Client: How does a small protein grip a site made mostly of loops, where exposed phenylalanines lie among backbone groups and a few charges? My target is a DUF6438 domain-containing protein from Erythrobacteraceae, and my binder has 67 residues and three helices.

Target: MKPAASIAVLAFSVAACATTPVQPADVPGPLLIFETGPCFGFCPVFAMTVSPDGRGQFTGTAFTAVLGERNFEVTPAQYEAFRLRLAPYRPDTSITYGYENCDGPVATDAPTVTAGWSQAGGESVSLEWYMGCRQPGLAENPDAIYGAWRELPAVARLVGFDDKRATYGRGD

Starting binder: MVSRRELMDLQYEFQLKYQEELGEPIGPDNAEEFMKDFFEDLVKKGILTEEEKEKLYKEMYDKYLGQ

Modelled complex:
Amino acid sequence: MKPAASIAVLAFSVAACATTPVQPADVPGPLLIFETGPCFGFCPVFAMTVSPDGRGQFTGTAFTAVLGERNFEVTPAQYEAFRLRLAPYRPDTSITYGYENCDGPVATDAPTVTAGWSQAGGESVSLEWYMGCRQPGLAENPDAIYGAWRELPAVARLVGFDDKRATYGRGD
Amino acid sequence: MVSRRELMDLQYEFQLKYQEELGEPIGPDNAEEFMKDFFEDLVKKGILTEEEKEKLYKEMYDKYLGQ
């Protein structure tokens, strides 16, 4: 019969937490933090931040074309693209996946990737993922977060030697 | 033989010194020489045997440097 269940469907999970974690339209974007760690191999080791005003800082430590600190700038569109690339990985509270917190198998020679969100006014959260931990929800498409820096051409130039280093640095 | 986790830490420590002494980054043009020098240092220190070095070097070369 027709209509009885339809009203319950109108109250359905659309308003629920099934939506992607996006910033409310009236909240300024966060400072975005992105870091990679060493592996046994040719993984780039760097840290970077980029603010919603487009100012960035980069520190290259190993297997990066630039070693040391550099400032860079991004366009508003580039900041937004990078923010959206990281958004699915933003946790409700800071979390670390690795040897001591892993719901999957653990390999021993992989890099770590860290993404952070620091809001003006004090809210900060981070995801730290030792990629040897084959964490469900992360391990199915690891390059989606590990390669997120490629959304930023300025960072890509600092990280990668054009062809070979970019290939080396991917978490295959 | 030492674990892959220990090899990772040793490589990173060696690389930081190597880059400082070299005065430039490690990338495609010097990655092979870096890897050779790293594994030879481990043999010199008794951390690897020559046979272990040959196995690990080939594995890393095939993964990162070879055709």

Consultant: It has to cover those greasy rings while satisfying the polar groups it buries. Every structure and outcome here is computed, not measured.

Client: Tell me what Arg5→Lys/Tyr12→Leu does to affinity for the target.

Consultant: It raises predicted affinity greatly, so this mutant becomes the parent sequence. On helix 1, Arg5 lay against target Tyr99, while lysine finds no lasting partner. Tyr12 covered target Pro38, Val45, Thr61 and Ala62; leucine leaves Val45 and only grazes the rest. Lost contacts don't explain a gain, though less bulk may let the helix seat better.

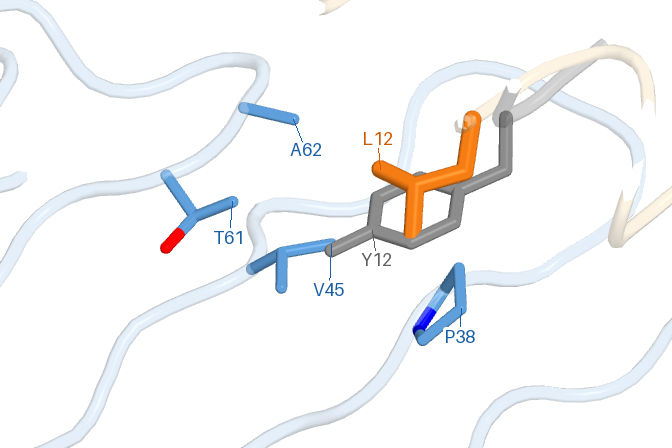
Tyr12→Leu near target Pro38, Val45, Thr61 and Ala62, with the old side chain gray, the new orange and the target blue. These views use one predicted model apiece and draw its polar contacts as dashes; the text follows the consensus of the predictions, so the two can differ.

Client: Does Arg4→His/Gln19→Phe compromise recognition of the target?

Consultant: Yes, severely, with no reliable complex predicted. On helix 1, Arg4 forms a salt bridge with target Asp109 and touches Phe40 and Thr108, while Gln19 hydrogen-bonds to the backbone of target Thr61. Histidine is short and mostly neutral, and phenylalanine's ring cannot make that hydrogen bond.

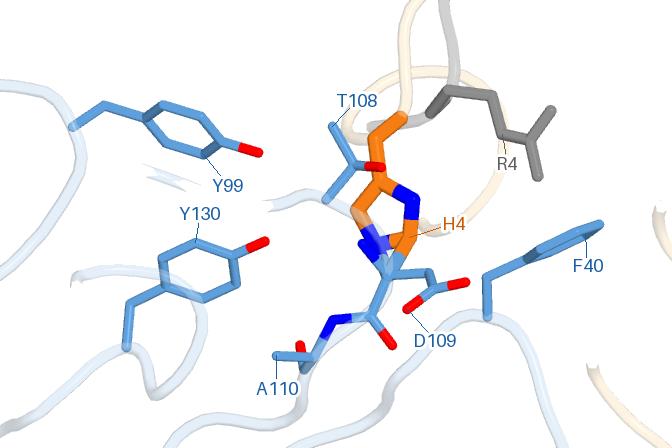
Arg4→His near target Phe40, Thr108 and Asp109.

Client: Describe how the Leu7→Val/Phe34→His mutant binds compared with the parent sequence.

Consultant: Far more weakly in the prediction, and its placement is uncertain. Leu7 on helix 1 meets target Phe40, and Phe34 on helix 2 meets target Phe63. A shorter side chain and a more polar ring probably cover those aromatics poorly.

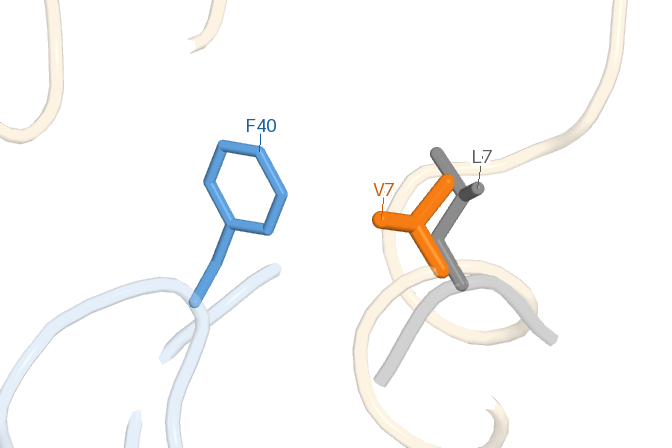
Leu7→Val beside target Phe40.

Client: If Arg4→Glu/Lys63→Asn went in, would the complex be more or less stable?

Consultant: Much less stable, by prediction, with no dependable arrangement. Glutamate would face target Asp109 with a like charge, so repulsion is plausible. The binder's Lys63, on helix 3, only skims target Tyr168 and Arg170.

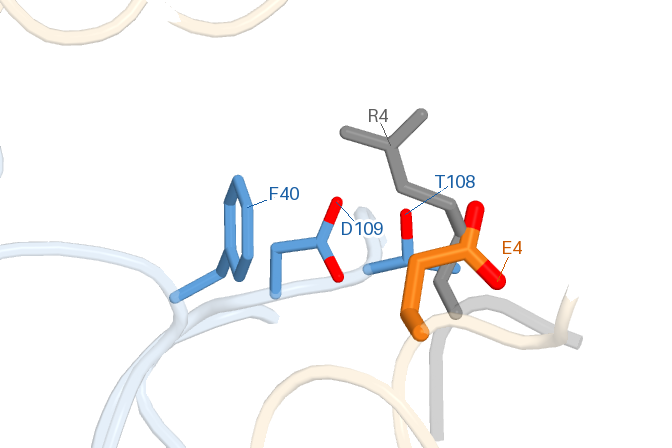
Arg4→Glu near target Phe40, Thr108 and Asp109.

Client: Does Arg4→Thr/Ala31→Met retain less affinity than the parent sequence?

Consultant: Yes, far less is predicted. Threonine still touches target Asp109 but loses the salt bridge, along with Phe40 and Thr108. On helix 2, Met31 keeps alanine's contact with target Phe42 and adds Phe161. Binder Glu59 also leaves the like charge of Asp109, but these gains apparently cannot compensate.

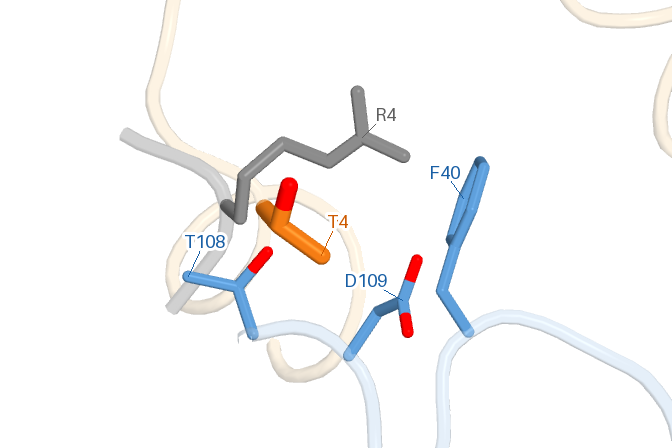
Arg4→Thr near target Phe40, Thr108 and Asp109.

Client: What does Arg4→Gly/Phe39→Val do to affinity?

Consultant: It lowers predicted affinity sharply, leaving the docking unresolved. Binder Arg4 and Phe39, the latter on helix 2, both touch target Phe40, so shrinking them probably uncovers it. Every Arg4 replacement gives up the salt bridge, a likely shared cause, although each comes with another edit.

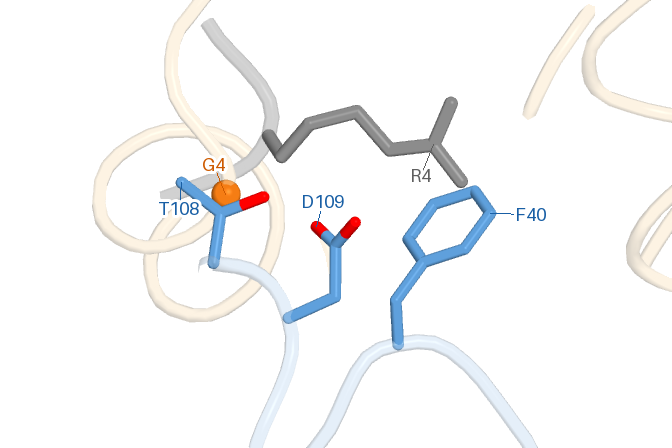
Arg4→Gly near target Phe40, Thr108 and Asp109.

Client: Does Leu7→Met/Gln15→Trp compromise recognition?

Consultant: Yes, badly; the prediction yields no trustworthy fit. Methionine keeps a greasy side chain for target Phe40, but Gln15 on helix 1 lies against target Ala62 and Phe63, where tryptophan may be too bulky.

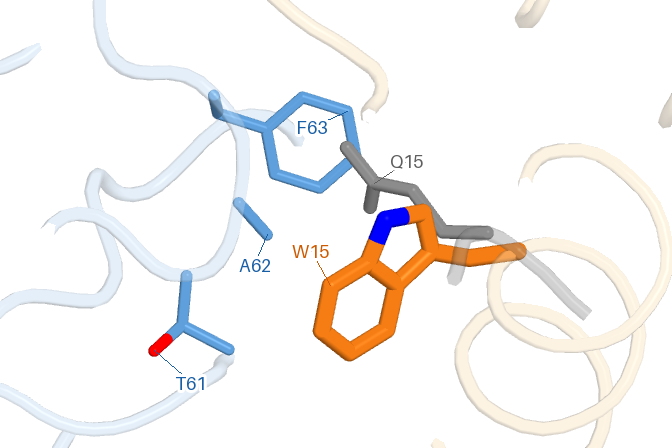
Gln15→Trp near target Thr61, Ala62 and Phe63.

Client: How does Pro25→Trp/Lys63→Glu bind compared with the parent sequence?

Consultant: Much more weakly, as modelled, without a clear position. Pro25, in the loop after helix 1, rests on target Ala65 and Leu67, and tryptophan may both crowd them and loosen the loop. The charge reversal at the binder's peripheral Lys63 cannot be judged separately.

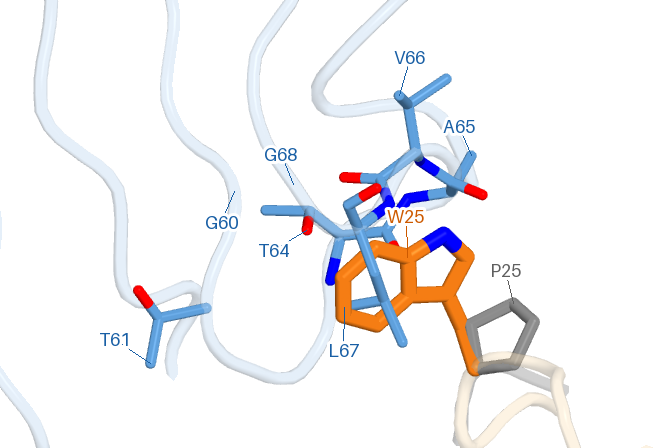
Pro25→Trp, laid onto the parent sequence's pose, near target Ala65 and Leu67.

Client: With Asp62→Glu/Lys63→Arg, is the complex more or less stable?

Consultant: The computed complex is far less stable and poorly defined. Both helix 3 edits preserve charge, Asp62 has no consistent target partner, and Lys63 only brushes target Tyr168 and Arg170. The contacts don't explain this loss.

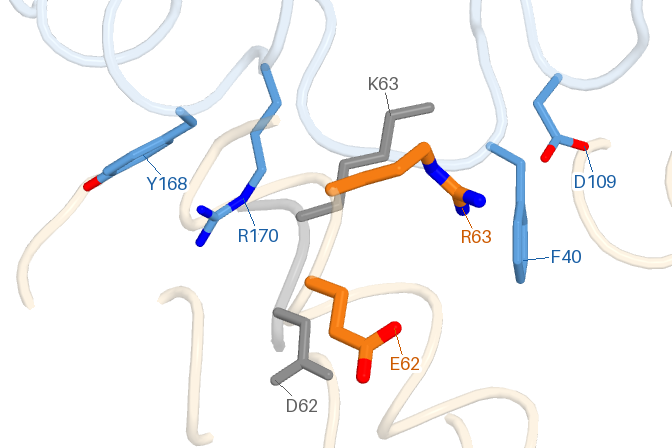
Asp62→Glu/Lys63→Arg, laid onto the parent sequence's pose, near target Tyr168 and Arg170.

Client: Does Gln11→Arg/Ile26→Gly retain less affinity?

Consultant: Yes, much less is expected, and no convincing complex emerges. Gln11 on helix 1 hydrogen-bonds to the backbone of target Gly41, where arginine may be too long. In the binder's loop, glycine removes the side chain that met target Phe63.

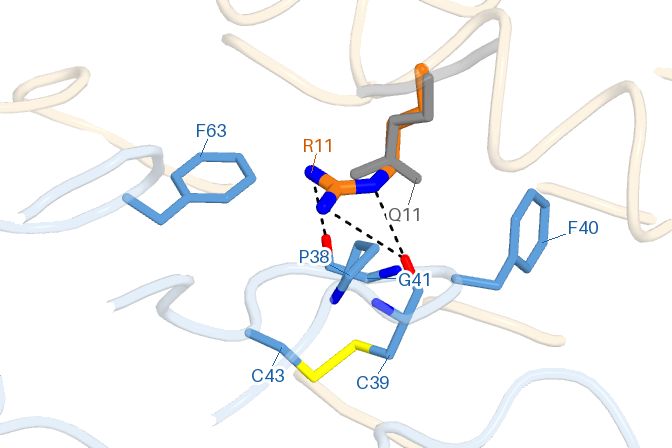
Gln11→Arg near target Phe40, Gly41 and Phe63.

Client: Tell me what Pro28→Gln/Phe34→Met does to affinity.

Consultant: Predicted affinity drops steeply. The binder's loop residue Pro28 touched target Phe161 and Lys164. Glutamine keeps Phe161, loses Lys164, reaches Ala65 and Gly160, and makes backbone hydrogen bonds with Thr64 and Val159. Met34 still meets target Phe63, while binder Gln15 leaves target Ala62. Perhaps proline's rigidity or the aromatic ring matters more than added bonds.

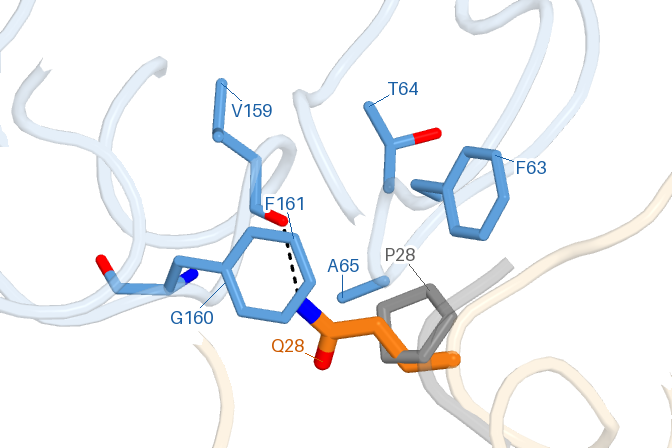
Pro28→Gln, with the old binder laid onto the new pose, near target Thr64, Val159 and Phe161.

Client: Does Ile26→Met/Tyr64→Leu compromise recognition?

Consultant: Yes, heavily, and the predicted orientation is doubtful. Ile26 touches target Phe63, and Tyr64 on helix 3 spans target Gly41, Phe42 and Tyr168. Both replacements are hydrophobic, which suggests that shape matters too.

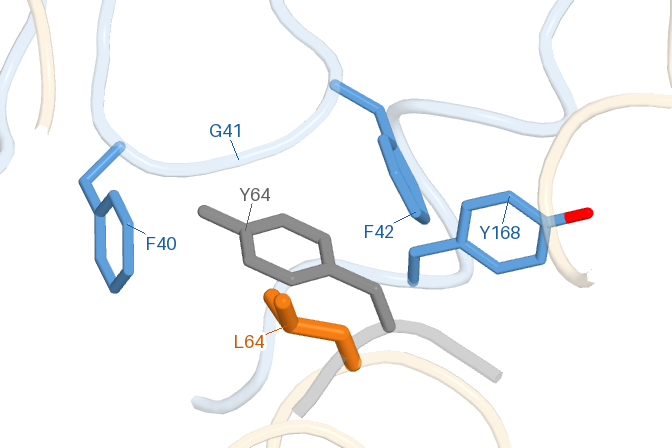
Tyr64→Leu, laid onto the parent sequence's pose, near target Gly41, Phe42 and Tyr168.

Client: Describe how Leu16→Glu/Glu24→Asp binds relative to the parent sequence.

Consultant: Far more weakly in the model, and in a shifted position. Leu16 on helix 1 and Glu24 in the loop lightly touched target Thr61 and Leu67, respectively; neither replacement holds a contact. Binder Gln11 and Ile26 gain hydrogen bonds to the backbone of target Cys39 and Phe63, but binder Arg4 and Gln15 leave target Thr108 and Ala62. Even marginal residues may help set the seating.

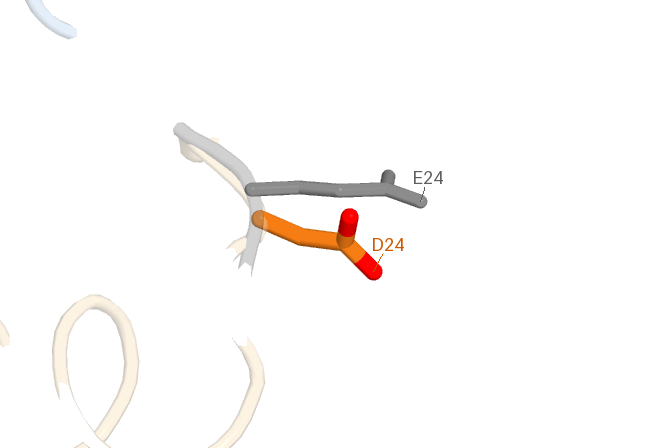
Glu24→Asp, with the old binder laid onto the new pose and no target residue close enough to draw.

Client: Would Lys63→Arg/Gly66→Ala make the complex more or less stable?

Consultant: Much less stable, the prediction says, with no settled geometry. Gly66, in the binder's tail, has no regular target partner, and Lys63 is marginal, so contacts offer no explanation. All the Lys63 mutants fare poorly, but none isolates that position.

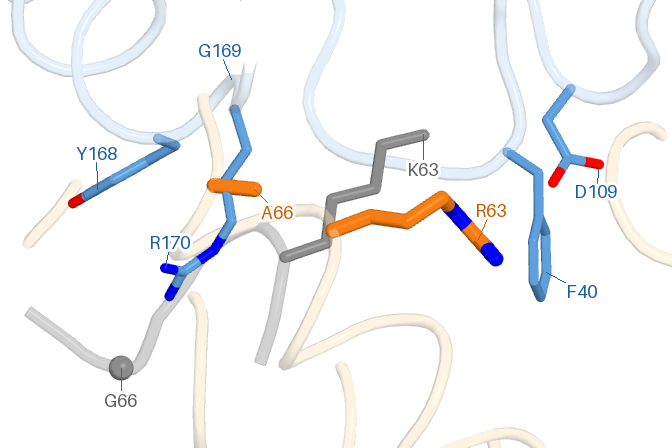
Lys63→Arg/Gly66→Ala, laid onto the parent sequence's pose, near target Tyr168, Gly169 and Arg170.

Client: Does Gln11→Leu/Leu65→Met retain less affinity?

Consultant: Yes, far less as computed, with no credible docking. Leucine cannot hydrogen-bond to target Gly41, and like the earlier arginine it removes an amide that seems well placed. On helix 3, methionine offers target Phe42 a more flexible partner than Leu65.

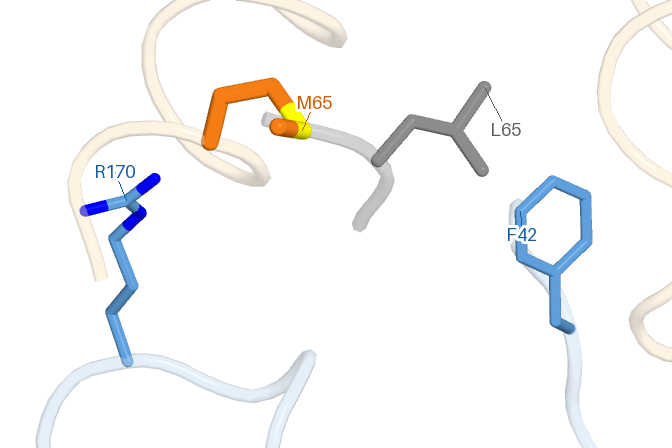
Leu65→Met, laid onto the parent sequence's pose, near target Phe42 and Arg170.

Client: What does Met8→Trp/Gln19→Tyr do to affinity?

Consultant: It cuts predicted affinity drastically, and the binder finds no definite seat. Met8 on helix 1 fits against target Cys39, Phe40 and Asp109, where a rigid indole may not. Tyrosine, like phenylalanine earlier, replaces the Gln19 amide that bonds to target Thr61.

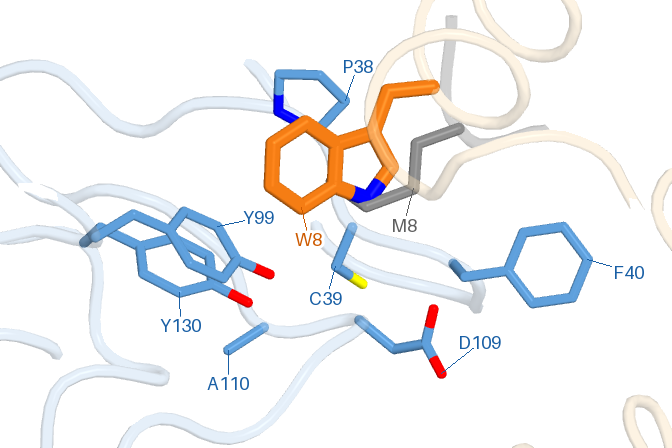
Met8→Trp near target Cys39, Phe40 and Asp109.

Client: Does Gln15→Ala/Leu65→Phe compromise recognition?

Consultant: No, predicted recognition improves, and this mutant becomes the parent sequence. Ala15 keeps target Phe63 but releases Ala62, which binder Gln19 now reaches. Binder Leu16 and Gln11 settle against target Thr61 and Gly41, though binder Met60 leaves Gly41. Phe65 meets target Phe42 as leucine did, now with an aromatic ring. Closer seating of helix 1, better ring contact, or both could be responsible.

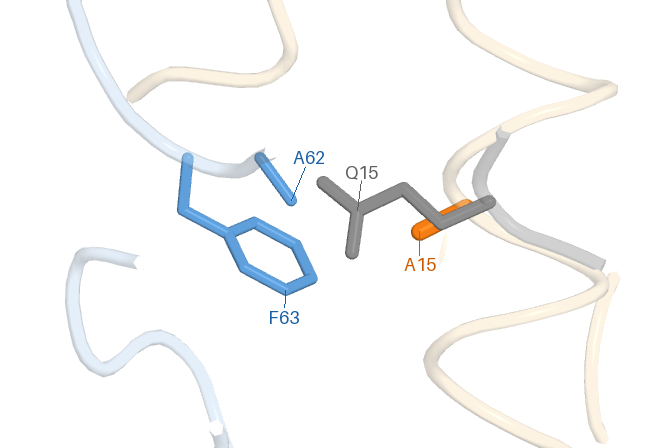
Gln15→Ala beside target Ala62 and Phe63.

Client: How does Ala15→Met/Met35→Arg bind compared with this parent sequence?

Consultant: Much more weakly, by prediction. Met15 still touches target Phe63, and Arg35 on helix 2 lies more fully against target Phe42 than methionine did. Binder Gln11 shifts toward target Cys39 and Phe40, but binder Arg4 loses target Phe40 and Gln19 loses target Ala62. As with tryptophan, bulk at position 15 may displace the helix, although the new charge could also contribute.

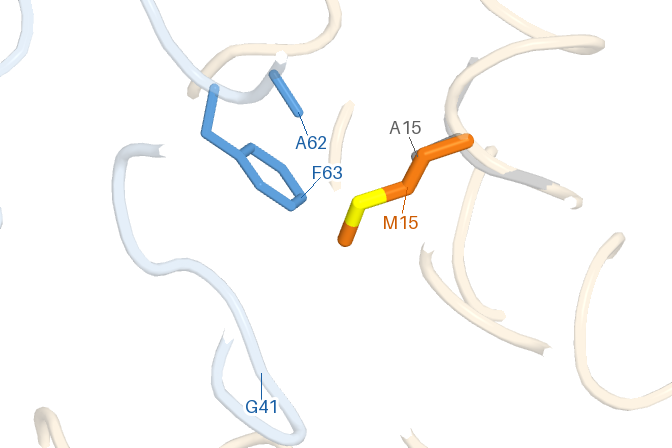
Ala15→Met near target Gly41, Ala62 and Phe63.

Client: If Gln19→Asn/Phe39→Tyr went in, would the complex be more or less stable?

Consultant: Less stable, as modelled. Gln19 now hydrogen-bonds to the backbone of both target Thr61 and Phe63. The shorter asparagine keeps the Thr61 bond and the Leu67 contact but loses Phe63 and Ala62, and binder Leu16 leaves target Thr61. Tyr39 still meets target Phe40, so the amide's reduced reach is the likelier cause.

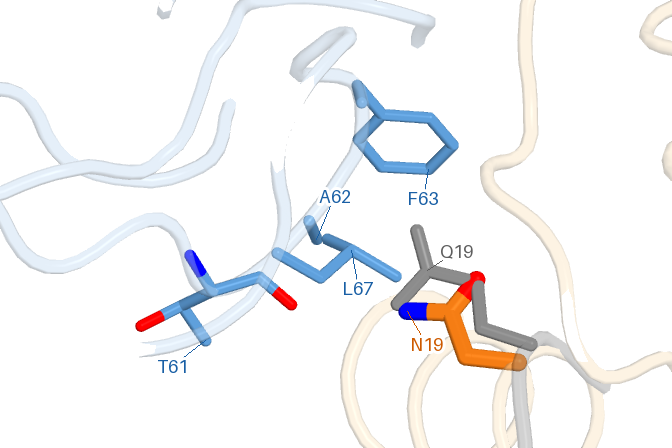
Gln19→Asn near target Thr61, Ala62, Phe63 and Leu67.

Client: Which design comes out best overall?

Consultant: The one carrying Arg5→Lys/Tyr12→Leu/Gln15→Ala/Leu65→Phe. It is predicted to bind far better than the starting binder, with a confidently modelled interface.

Final binder: MVSRKELMDLQLEFALKYQEELGEPIGPDNAEEFMKDFFEDLVKKGILTEEEKEKLYKEMYDKYFGQ

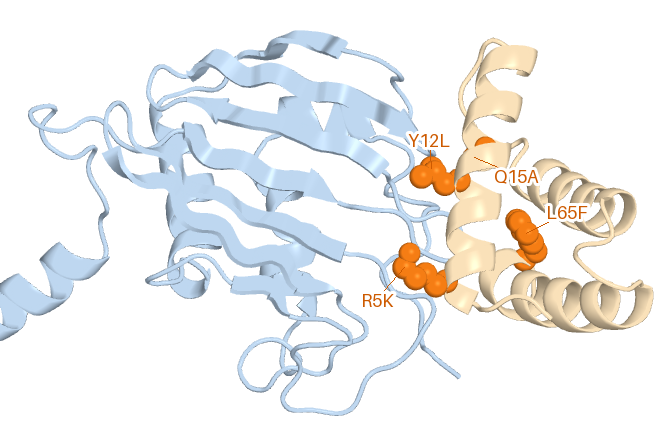
The whole final complex, target pale blue and binder pale orange, with side chains that differ from the start as orange spheres.

Client: So what does this target want from a binder?

Consultant: The predictions favor hydrophobic cover for its exposed rings. Target Phe40 takes binder Leu7, Met8, Phe39 and Met60; target Phe42 takes Ala31, Phe34, Tyr64 and Phe65; and target Phe63 takes Ala15, Ile26 and Phe34. The binder's Pro25 and Pro28 fit against target Leu67 and Phe161.

They also favor polar side chains of the right length: Arg4 for target Asp109, Gln11 for the backbone of target Gly41, and Gln19 for that of target Thr61 and Phe63. Modest size seems to suit binder positions 12 and 15.

Avoid losing that salt bridge or those amides, crowding helix 1 with large side chains, or replacing the loop prolines and interface aromatics. Because the edits come in pairs, each preference remains an inference.